# Shaping an antibody Fv against stage III sporulation protein D

The target, stage III sporulation protein D: MHEQIRRRCVRLGRLLIETNLTVRALANATGYSKSTVHKDLTERLPNVDPGLSEQVAKILAYHKSIRHLRGGEATRQKWKNETPKQQADA

The starting antibody Fv: VH: QVQLVQSGAEVKKPGASVKVSCKASGYSSRFNLYNWMRQAPGQGLEWMGWINLSFENSKYADKFQGRVTFTLDTSISTAYMELSRLRSDDTAVYYCARPRNPGREALDYWGQGTLVTVSS VL: DVVMTQSPLSLPVTLGQPASISCRSSQSLLDDYGYNVLHWYLQKPGQSPQLLIYKASNRASGVPDRFSGSGSGTDFTLKISRVEAEDVGVYYCMQNLELPITFGQGTKLEIK

This is the structural model for those sequences.
Amino acid sequence: MHEQIRRRCVRLGRLLIETNLTVRALANATGYSKSTVHKDLTERLPNVDPGLSEQVAKILAYHKSIRHLRGGEATRQKWKNETPKQQADA
Amino acid sequence: QVQLVQSGAEVKKPGASVKVSCKASGYSSRFNLYNWMRQAPGQGLEWMGWINLSFENSKYADKFQGRVTFTLDTSISTAYMELSRLRSDDTAVYYCARPRNPGREALDYWGQGTLVTVSS
Amino acid sequence: DVVMTQSPLSLPVTLGQPASISCRSSQSLLDDYGYNVLHWYLQKPGQSPQLLIYKASNRASGVPDRFSGSGSGTDFTLKISRVEAEDVGVYYCMQNLELPITFGQGTKLEIK
């Protein structure tokens, strides 16, 4: 019986895609622990909604790729590497 | 552009409750995280908590736990903060604020503030 | 709770001169993704706070380039390269890495 967990995984995945948040920021915004959010998005979501999981993985990979950058550096890197516009205020 | 318009000033007796509204207008993100702060006269800013529309949950700072309640009315784009069992040291300007987008994590939009005066 | 400590608390400045405000946190504000979750606000007399700098060094829209933020971890600085009359007010740093969100005590900038 995992229906509540399945719904949570989908809601977290959709929110991550809409907001481009880090796992930490998503945990803070939703009130779940960082480990719960991470597990839901990386371990549980692939079995619940594989298509959504693939999109989520791209966001998580993006954040890992800029981990060594500071806030200002991350903004500059995004401008240099961004081909399509990312709407951060959606 | 989002504008946050708060309800007007209130004068209350100790022991009463106050409910402050914060109405959003203009384009709004699907992610709605409304933060509440207060500022006593001549003092700094103090975070009271937030309410999250997307997950329909709230977080309250420990100091206010049990006395404050946040609610939302999505049909009129309005957040509410209700503070009960008012004391004279609750006299402050109360602000609602929210980020432009969650990735900022900063509070871009602030209401104009609502003065609540608690006096006998 | 993360304690935010600003210095100075009072900052009289001559017009056209630079100003510098320090903010220190009781623990690192650098997250696992390399973001410093530290923001700067200006509250002009009689107004609501307005965002100046987010995530340590990024200027918010409409903020003049004479404002800059720097620092990482526990030690952050807001600089104004040339103070103008409209810069008068109270400056606050804020952290949003951990709840509760906490603010510095404020730095009151005045023209002397």

The site is mostly helical and mixes nonpolar surface with charge. VH CDR-H2 covers a patch around target L12, L15, A29 and Y32, while CDR-H3 rests on target T19 and L21. VH E105 and VL D31 form salt bridges with target R24, and VL CDR-L1 also reaches target K34 and R67.

Each chain is numbered sequentially, without an antibody numbering scheme. All structures and binding effects here are computed predictions, and none comes from an experiment. Each mutant is compared with the parent, the best design so far.

## CDR-L1 and the tip of CDR-H3

VL Y33F is expected to be a weaker binder. The tyrosine lies against target T22 and H63, and phenylalanine lacks only its hydroxyl. The mutant cannot be placed reliably on the target, so its contacts offer no explanation.

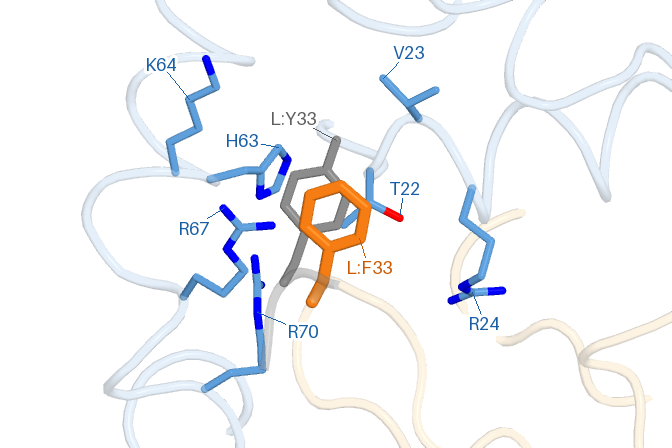
VL Y33F near target T22 and H63, with the old side chain gray, the new one orange and target residues blue. Only one of the repeated predictions is pictured each time, with dashes for its possible hydrogen bonds; the description keeps to bonds found in a majority of the models.

For VL Y33D, the predicted effect is neutral, and the parent stays. The pose shifts, but aspartate still meets target T22 and H63. Taken with the phenylalanine result, this suggests that a polar group matters more here than a ring.

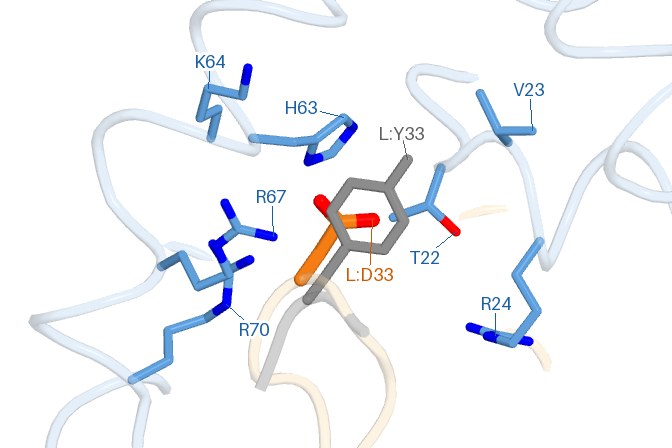
VL Y33D with target T22, H63 and R67.

VH G103S is predicted to stabilize the complex greatly and becomes the parent. Glycine only grazes target T19 and L21, and serine adds a light touch on target N20. As the Fv shifts, VH W50 gains a hydrogen bond to the target N28 backbone and VH P102 leaves target L21. Serine may restrict a flexible loop, since its own contacts seem too slight to explain the gain.

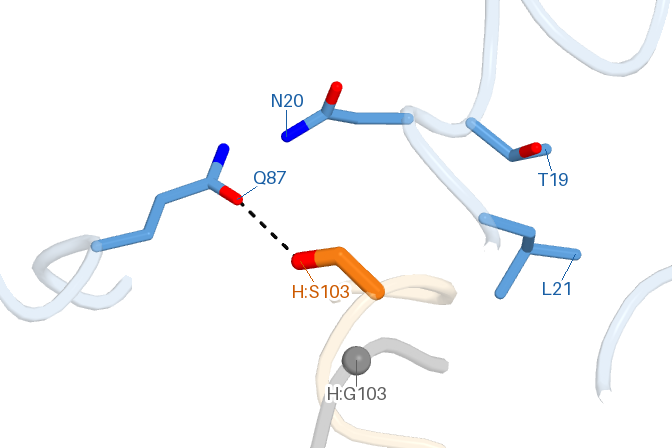
VH G103S beside target T19, N20 and L21.

VL V37I leaves predicted binding about the same and is not kept. Isoleucine sits against target R24, which the shorter valine hardly reaches, but the closer fit brings no evident benefit.

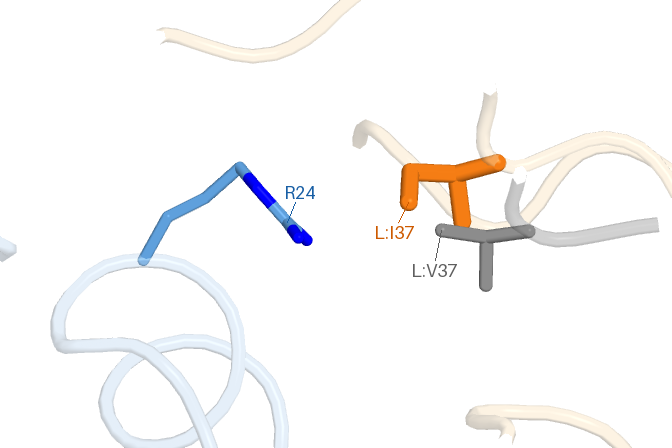
VL V37I next to target R24.

## CDR-H2 and the light-chain loops

The mutant combining VH S54Q, VH F55M and VL Y33D is expected to be a stronger binder, and all three swaps carry forward. Where serine skimmed target R11, glutamine lies against target L15. Flexible methionine covers the same patch as phenylalanine: target R11, L12, L15, T30 and Y32. The aspartate keeps target T22 and trades target H63 for a salt bridge with target R67.

In the shifted pose, VH E56 pairs with target R11 and VL D32 with target K34. Hydrogen bonding to target N28 passes from VH W50 and VL L97 to VL N96. Better charge pairing plausibly helps, but no single swap can take the credit.

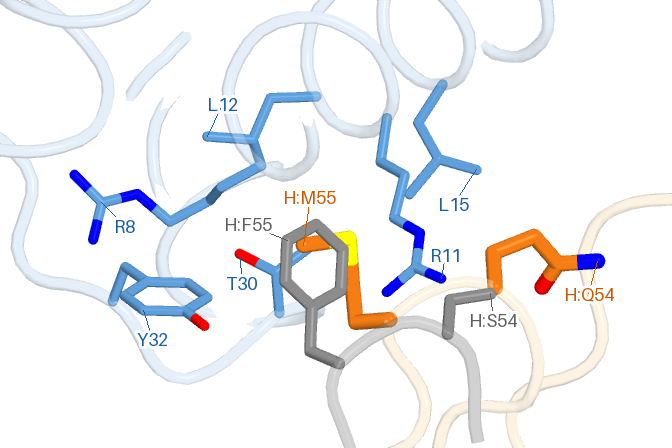
VH F55M and S54Q with target R11, L12, L15, T30 and Y32.

Together, VL Y35W, K55G and S57Y are predicted to destabilize the complex severely. In the parent, VL Y35 contacts target E73 and hydrogen bonds to target R76, VL K55 sits near the like charge of target R24, and VL S57 has no steady contact. No dependable pose emerges for the mutant, so the cause stays open.

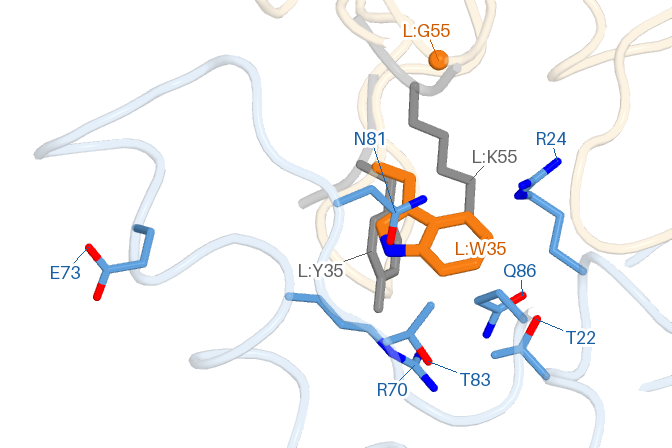
VL Y35W and K55G near target T22, R24 and E73.

## Around CDR-H1 and CDR-H3

VH R30L has a neutral predicted effect and is set aside. Leucine still touches target E18 but gives up arginine's salt bridge to it, while VL Y35 picks up target K80. That bridge appears dispensable.

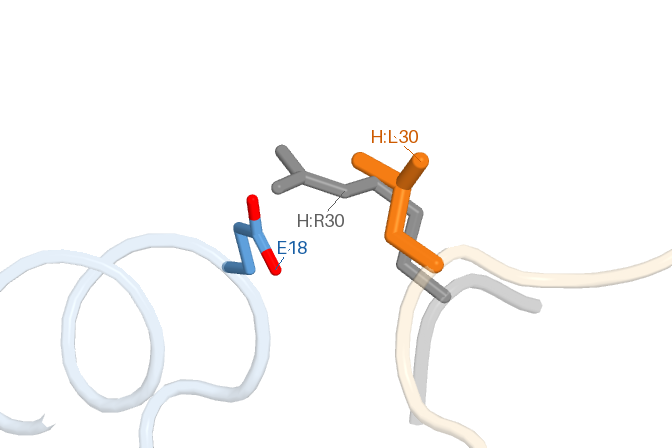
VH R30L beside target E18.

VH N101L is expected to bind about as well as the parent, which stays. Asparagine's hydrogen bond to target E82 gives way to leucine resting on target Q86, apparently an even trade.

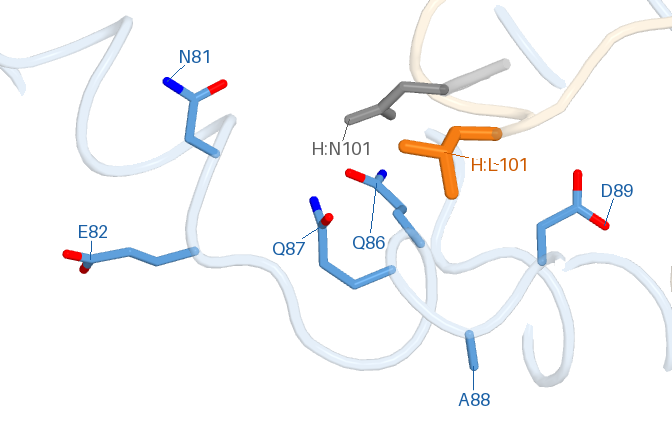
VH N101L with target E82 and Q86.

With VH N101K, predicted stability again holds level, and the swap is not kept. Lysine loses the bond to target E82 and only brushes target D89, while VH M55 slips off target L15. This CDR-H3 position seems to tolerate quite different chemistry.

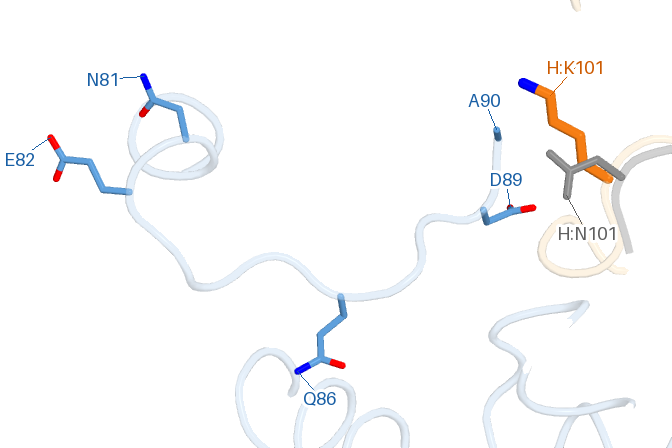
VH N101K with target E82 and D89.

For VH Y27R, VH Y109F and VL V37Y together, the predicted effect is strongly negative. The arginine makes a faint new contact with target D89. The phenylalanine and tyrosine settle against target D89 and R24 respectively, where contact was marginal. But the pose moves: CDR-H3 gains contacts with target A25, N28 and A29, while VH W50 loses target A29 and T30. Displacing that tryptophan may outweigh the gains.

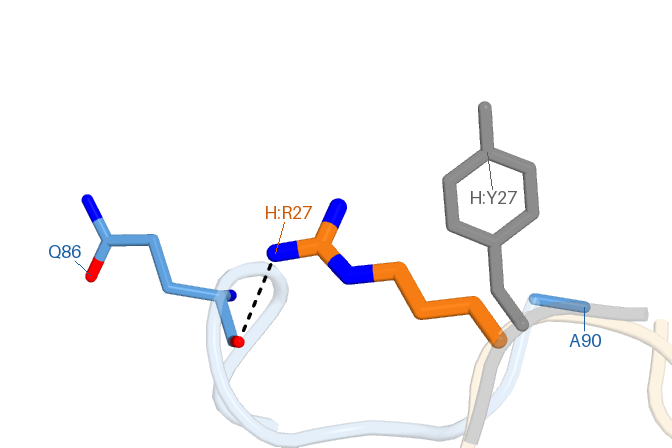
VH Y27R near target Q86 and A90, with the old binder laid onto the new pose.

VH S103D is expected to be a weaker binder. Serine lightly touches target L21 and Q77, and aspartate is just as loosely placed by target T19 and L21. The Fv shifts, breaking the bridge from VL D33 to target R67. A charge with no partner may suit this partly nonpolar spot less well than a neutral hydroxyl.

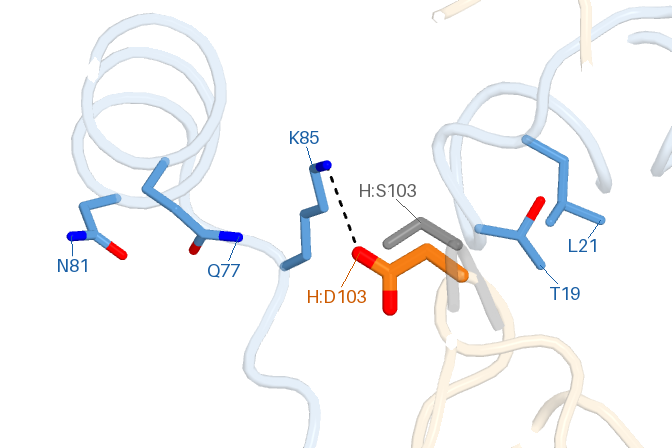
VH S103D near target T19, L21 and Q77.

## CDR-L2 and the loops across the site

VL A60F is predicted to stabilize the complex and becomes the parent. Neither residue makes steady contact with the target. The pose adjusts and VH R104 gains a salt bridge to target D89, so the benefit is probably indirect, by a route the contacts do not reveal.

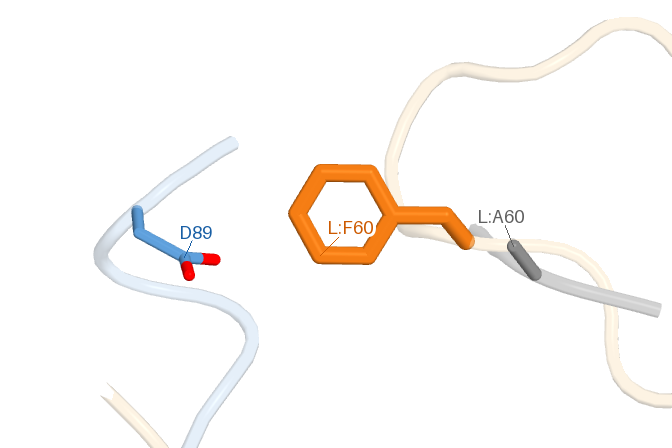
VL A60F, shown with target D89.

Applying VH Q54S, VH M55F and VL D33Y has a negative predicted effect. With these starting residues restored, both VH positions lose target L15. The tyrosine lies along target T22, H63 and K64 instead of pairing with target R67, and VH E56 loses its bridge to target R11. This supports the earlier trio as a set.

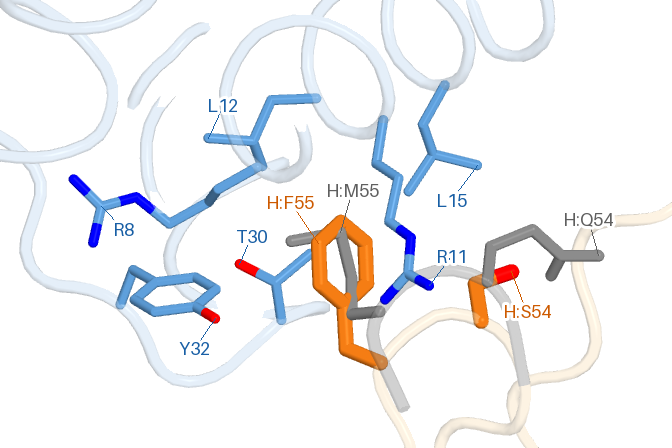
VH M55F and Q54S with target R11, L12, L15 and Y32.

The mutant with VH R100Y, VL L97E and VL L99Y is expected to be a weaker binder. VH position 100 moves from skimming target A88 and D89 to resting on target A90. The VL positions keep target R24 and N28, with an added backbone hydrogen bond to the latter. Losses elsewhere may matter more, including VH E56 against target R11 and VH K59 against target G31.

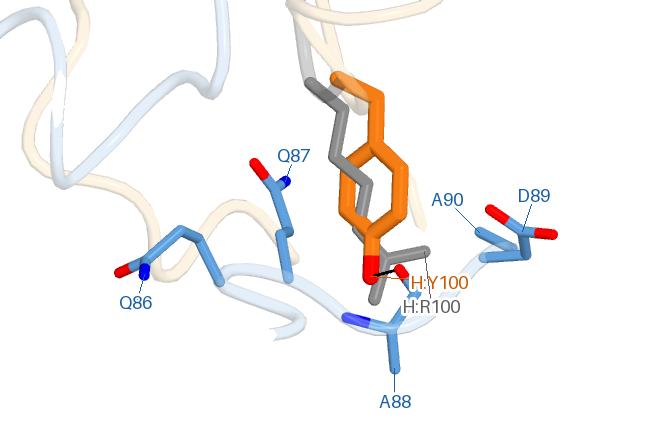
VH R100Y with target A88, D89 and A90.

Combining VH Q54S, VH R100Y and VL D33Y is predicted to destabilize the complex. Serine retains target L15 this time, and VH Y100 meets target Q87 and hydrogen bonds to the target A88 backbone. VL Y33 returns to target T22 and H63, however, and CDR-L1 loses its salt bridges to target R67 and K34, a plausible cost.

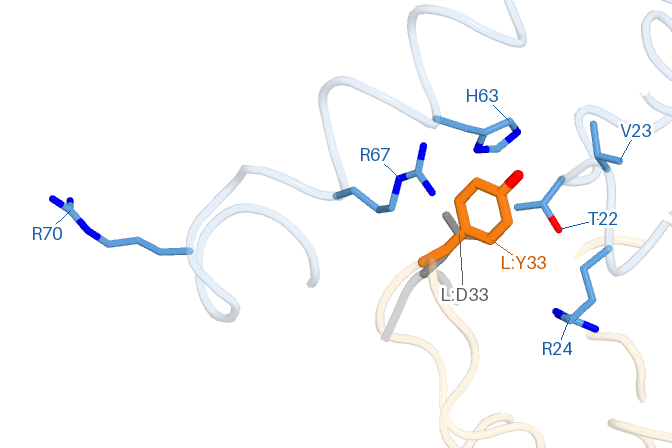
VL D33Y near target T22, H63 and R67.

## The target surface from T19 to A25

For VH P102L, the predicted effect is negative. Leucine covers target T19 and L21 as proline does, but the pose changes. VH F31, M55 and K59 lose target A29, L15 and G31, respectively. Proline's rigid ring may hold a loop shape that lets neighboring loops seat.

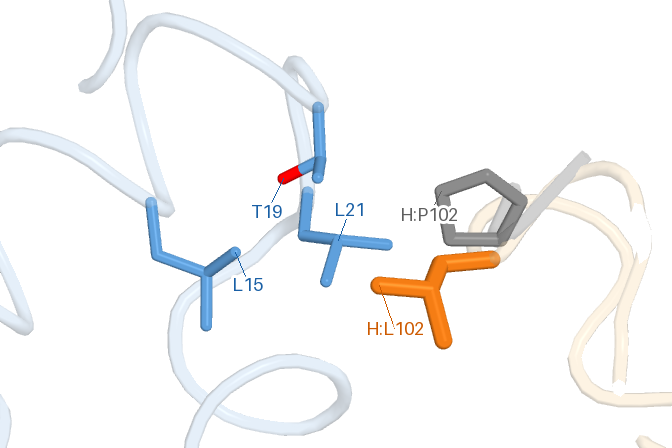
VH P102L with target L15, T19 and L21.

VL D31T is expected to be a much weaker binder. Threonine still touches target R24 but cannot replace aspartate's salt bridge. The Fv shifts, pulling VH W50 off target A29 and T30, and VH Q54 off target L15. The charge pair likely helps orient the whole binder.

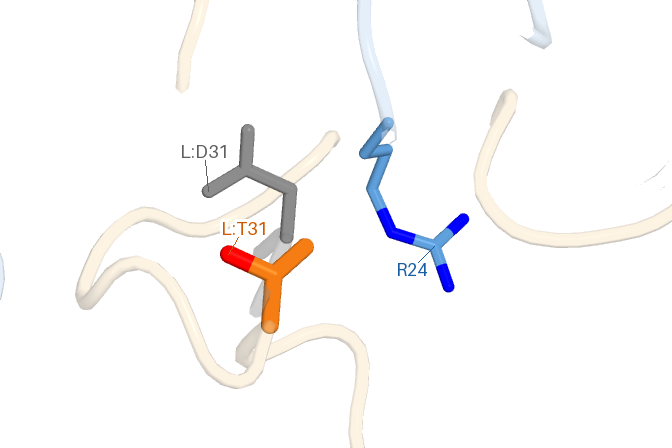
VL D31T beside target R24.

VH E105Y is predicted to destabilize the complex sharply. Tyrosine keeps glutamate's contact with target A25 and adds a hydrogen bond to target T22, but forfeits the salt bridge to target R24. In the altered pose, VH R104 also loses its bridge to target D89. A neutral hydrogen bond seems a poor substitute for the acid.

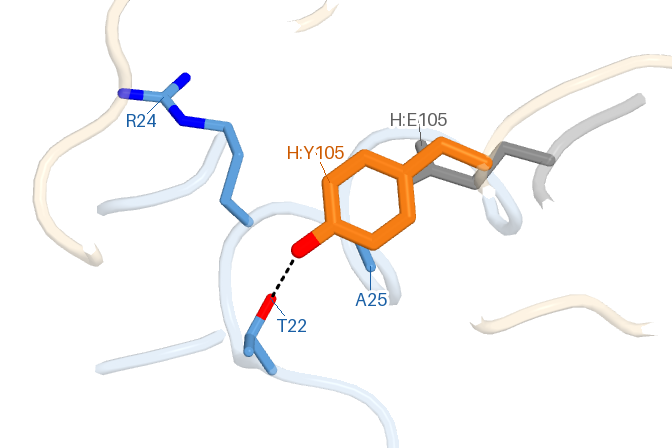
VH E105Y with target T22, R24 and A25.

## The whole interface

The best design carries VH S54Q, F55M and G103S with VL Y33D and A60F. It is expected to be a far stronger binder than the start, and its interface is modelled with confidence.

Its sequence: VH: QVQLVQSGAEVKKPGASVKVSCKASGYSSRFNLYNWMRQAPGQGLEWMGWINLQMENSKYADKFQGRVTFTLDTSISTAYMELSRLRSDDTAVYYCARPRNPSREALDYWGQGTLVTVSS VL: DVVMTQSPLSLPVTLGQPASISCRSSQSLLDDDGYNVLHWYLQKPGQSPQLLIYKASNRFSGVPDRFSGSGSGTDFTLKISRVEAEDVGVYYCMQNLELPITFGQGTKLEIK

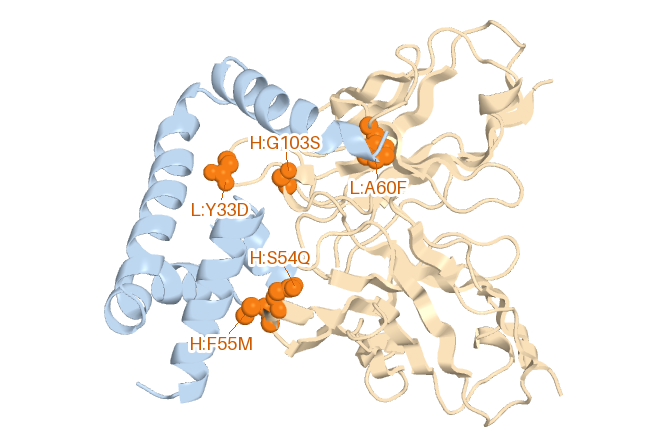
The final complex, with the target pale blue, the binder pale orange and side chains that differ from the start as orange spheres.

The predictions favor acids facing this target's basic residues, above all VL D31 and VH E105 at target R24. VL D32, VL D33 and VH E56 extend the pattern to target K34, R67 and R11, though their individual value is less certain.

They also favor keeping CDR-H2 seated, with aromatic VH W50 over target A29 and T30, and the long, uncharged VH Q54 and M55 against target L15. CDR-H3 does best with proline at VH 102 and a small, neutral serine at VH 103. Phenylalanine at VL 60 appears to help from outside the interface, while VH 30 and 101 tolerate the swaps tried.

The predictions argue against removing either acid at target R24, placing an acid at VH 103, or adding several bulky side chains at once. New local contacts seem to be worth little when they come with the loss of established ones across the site.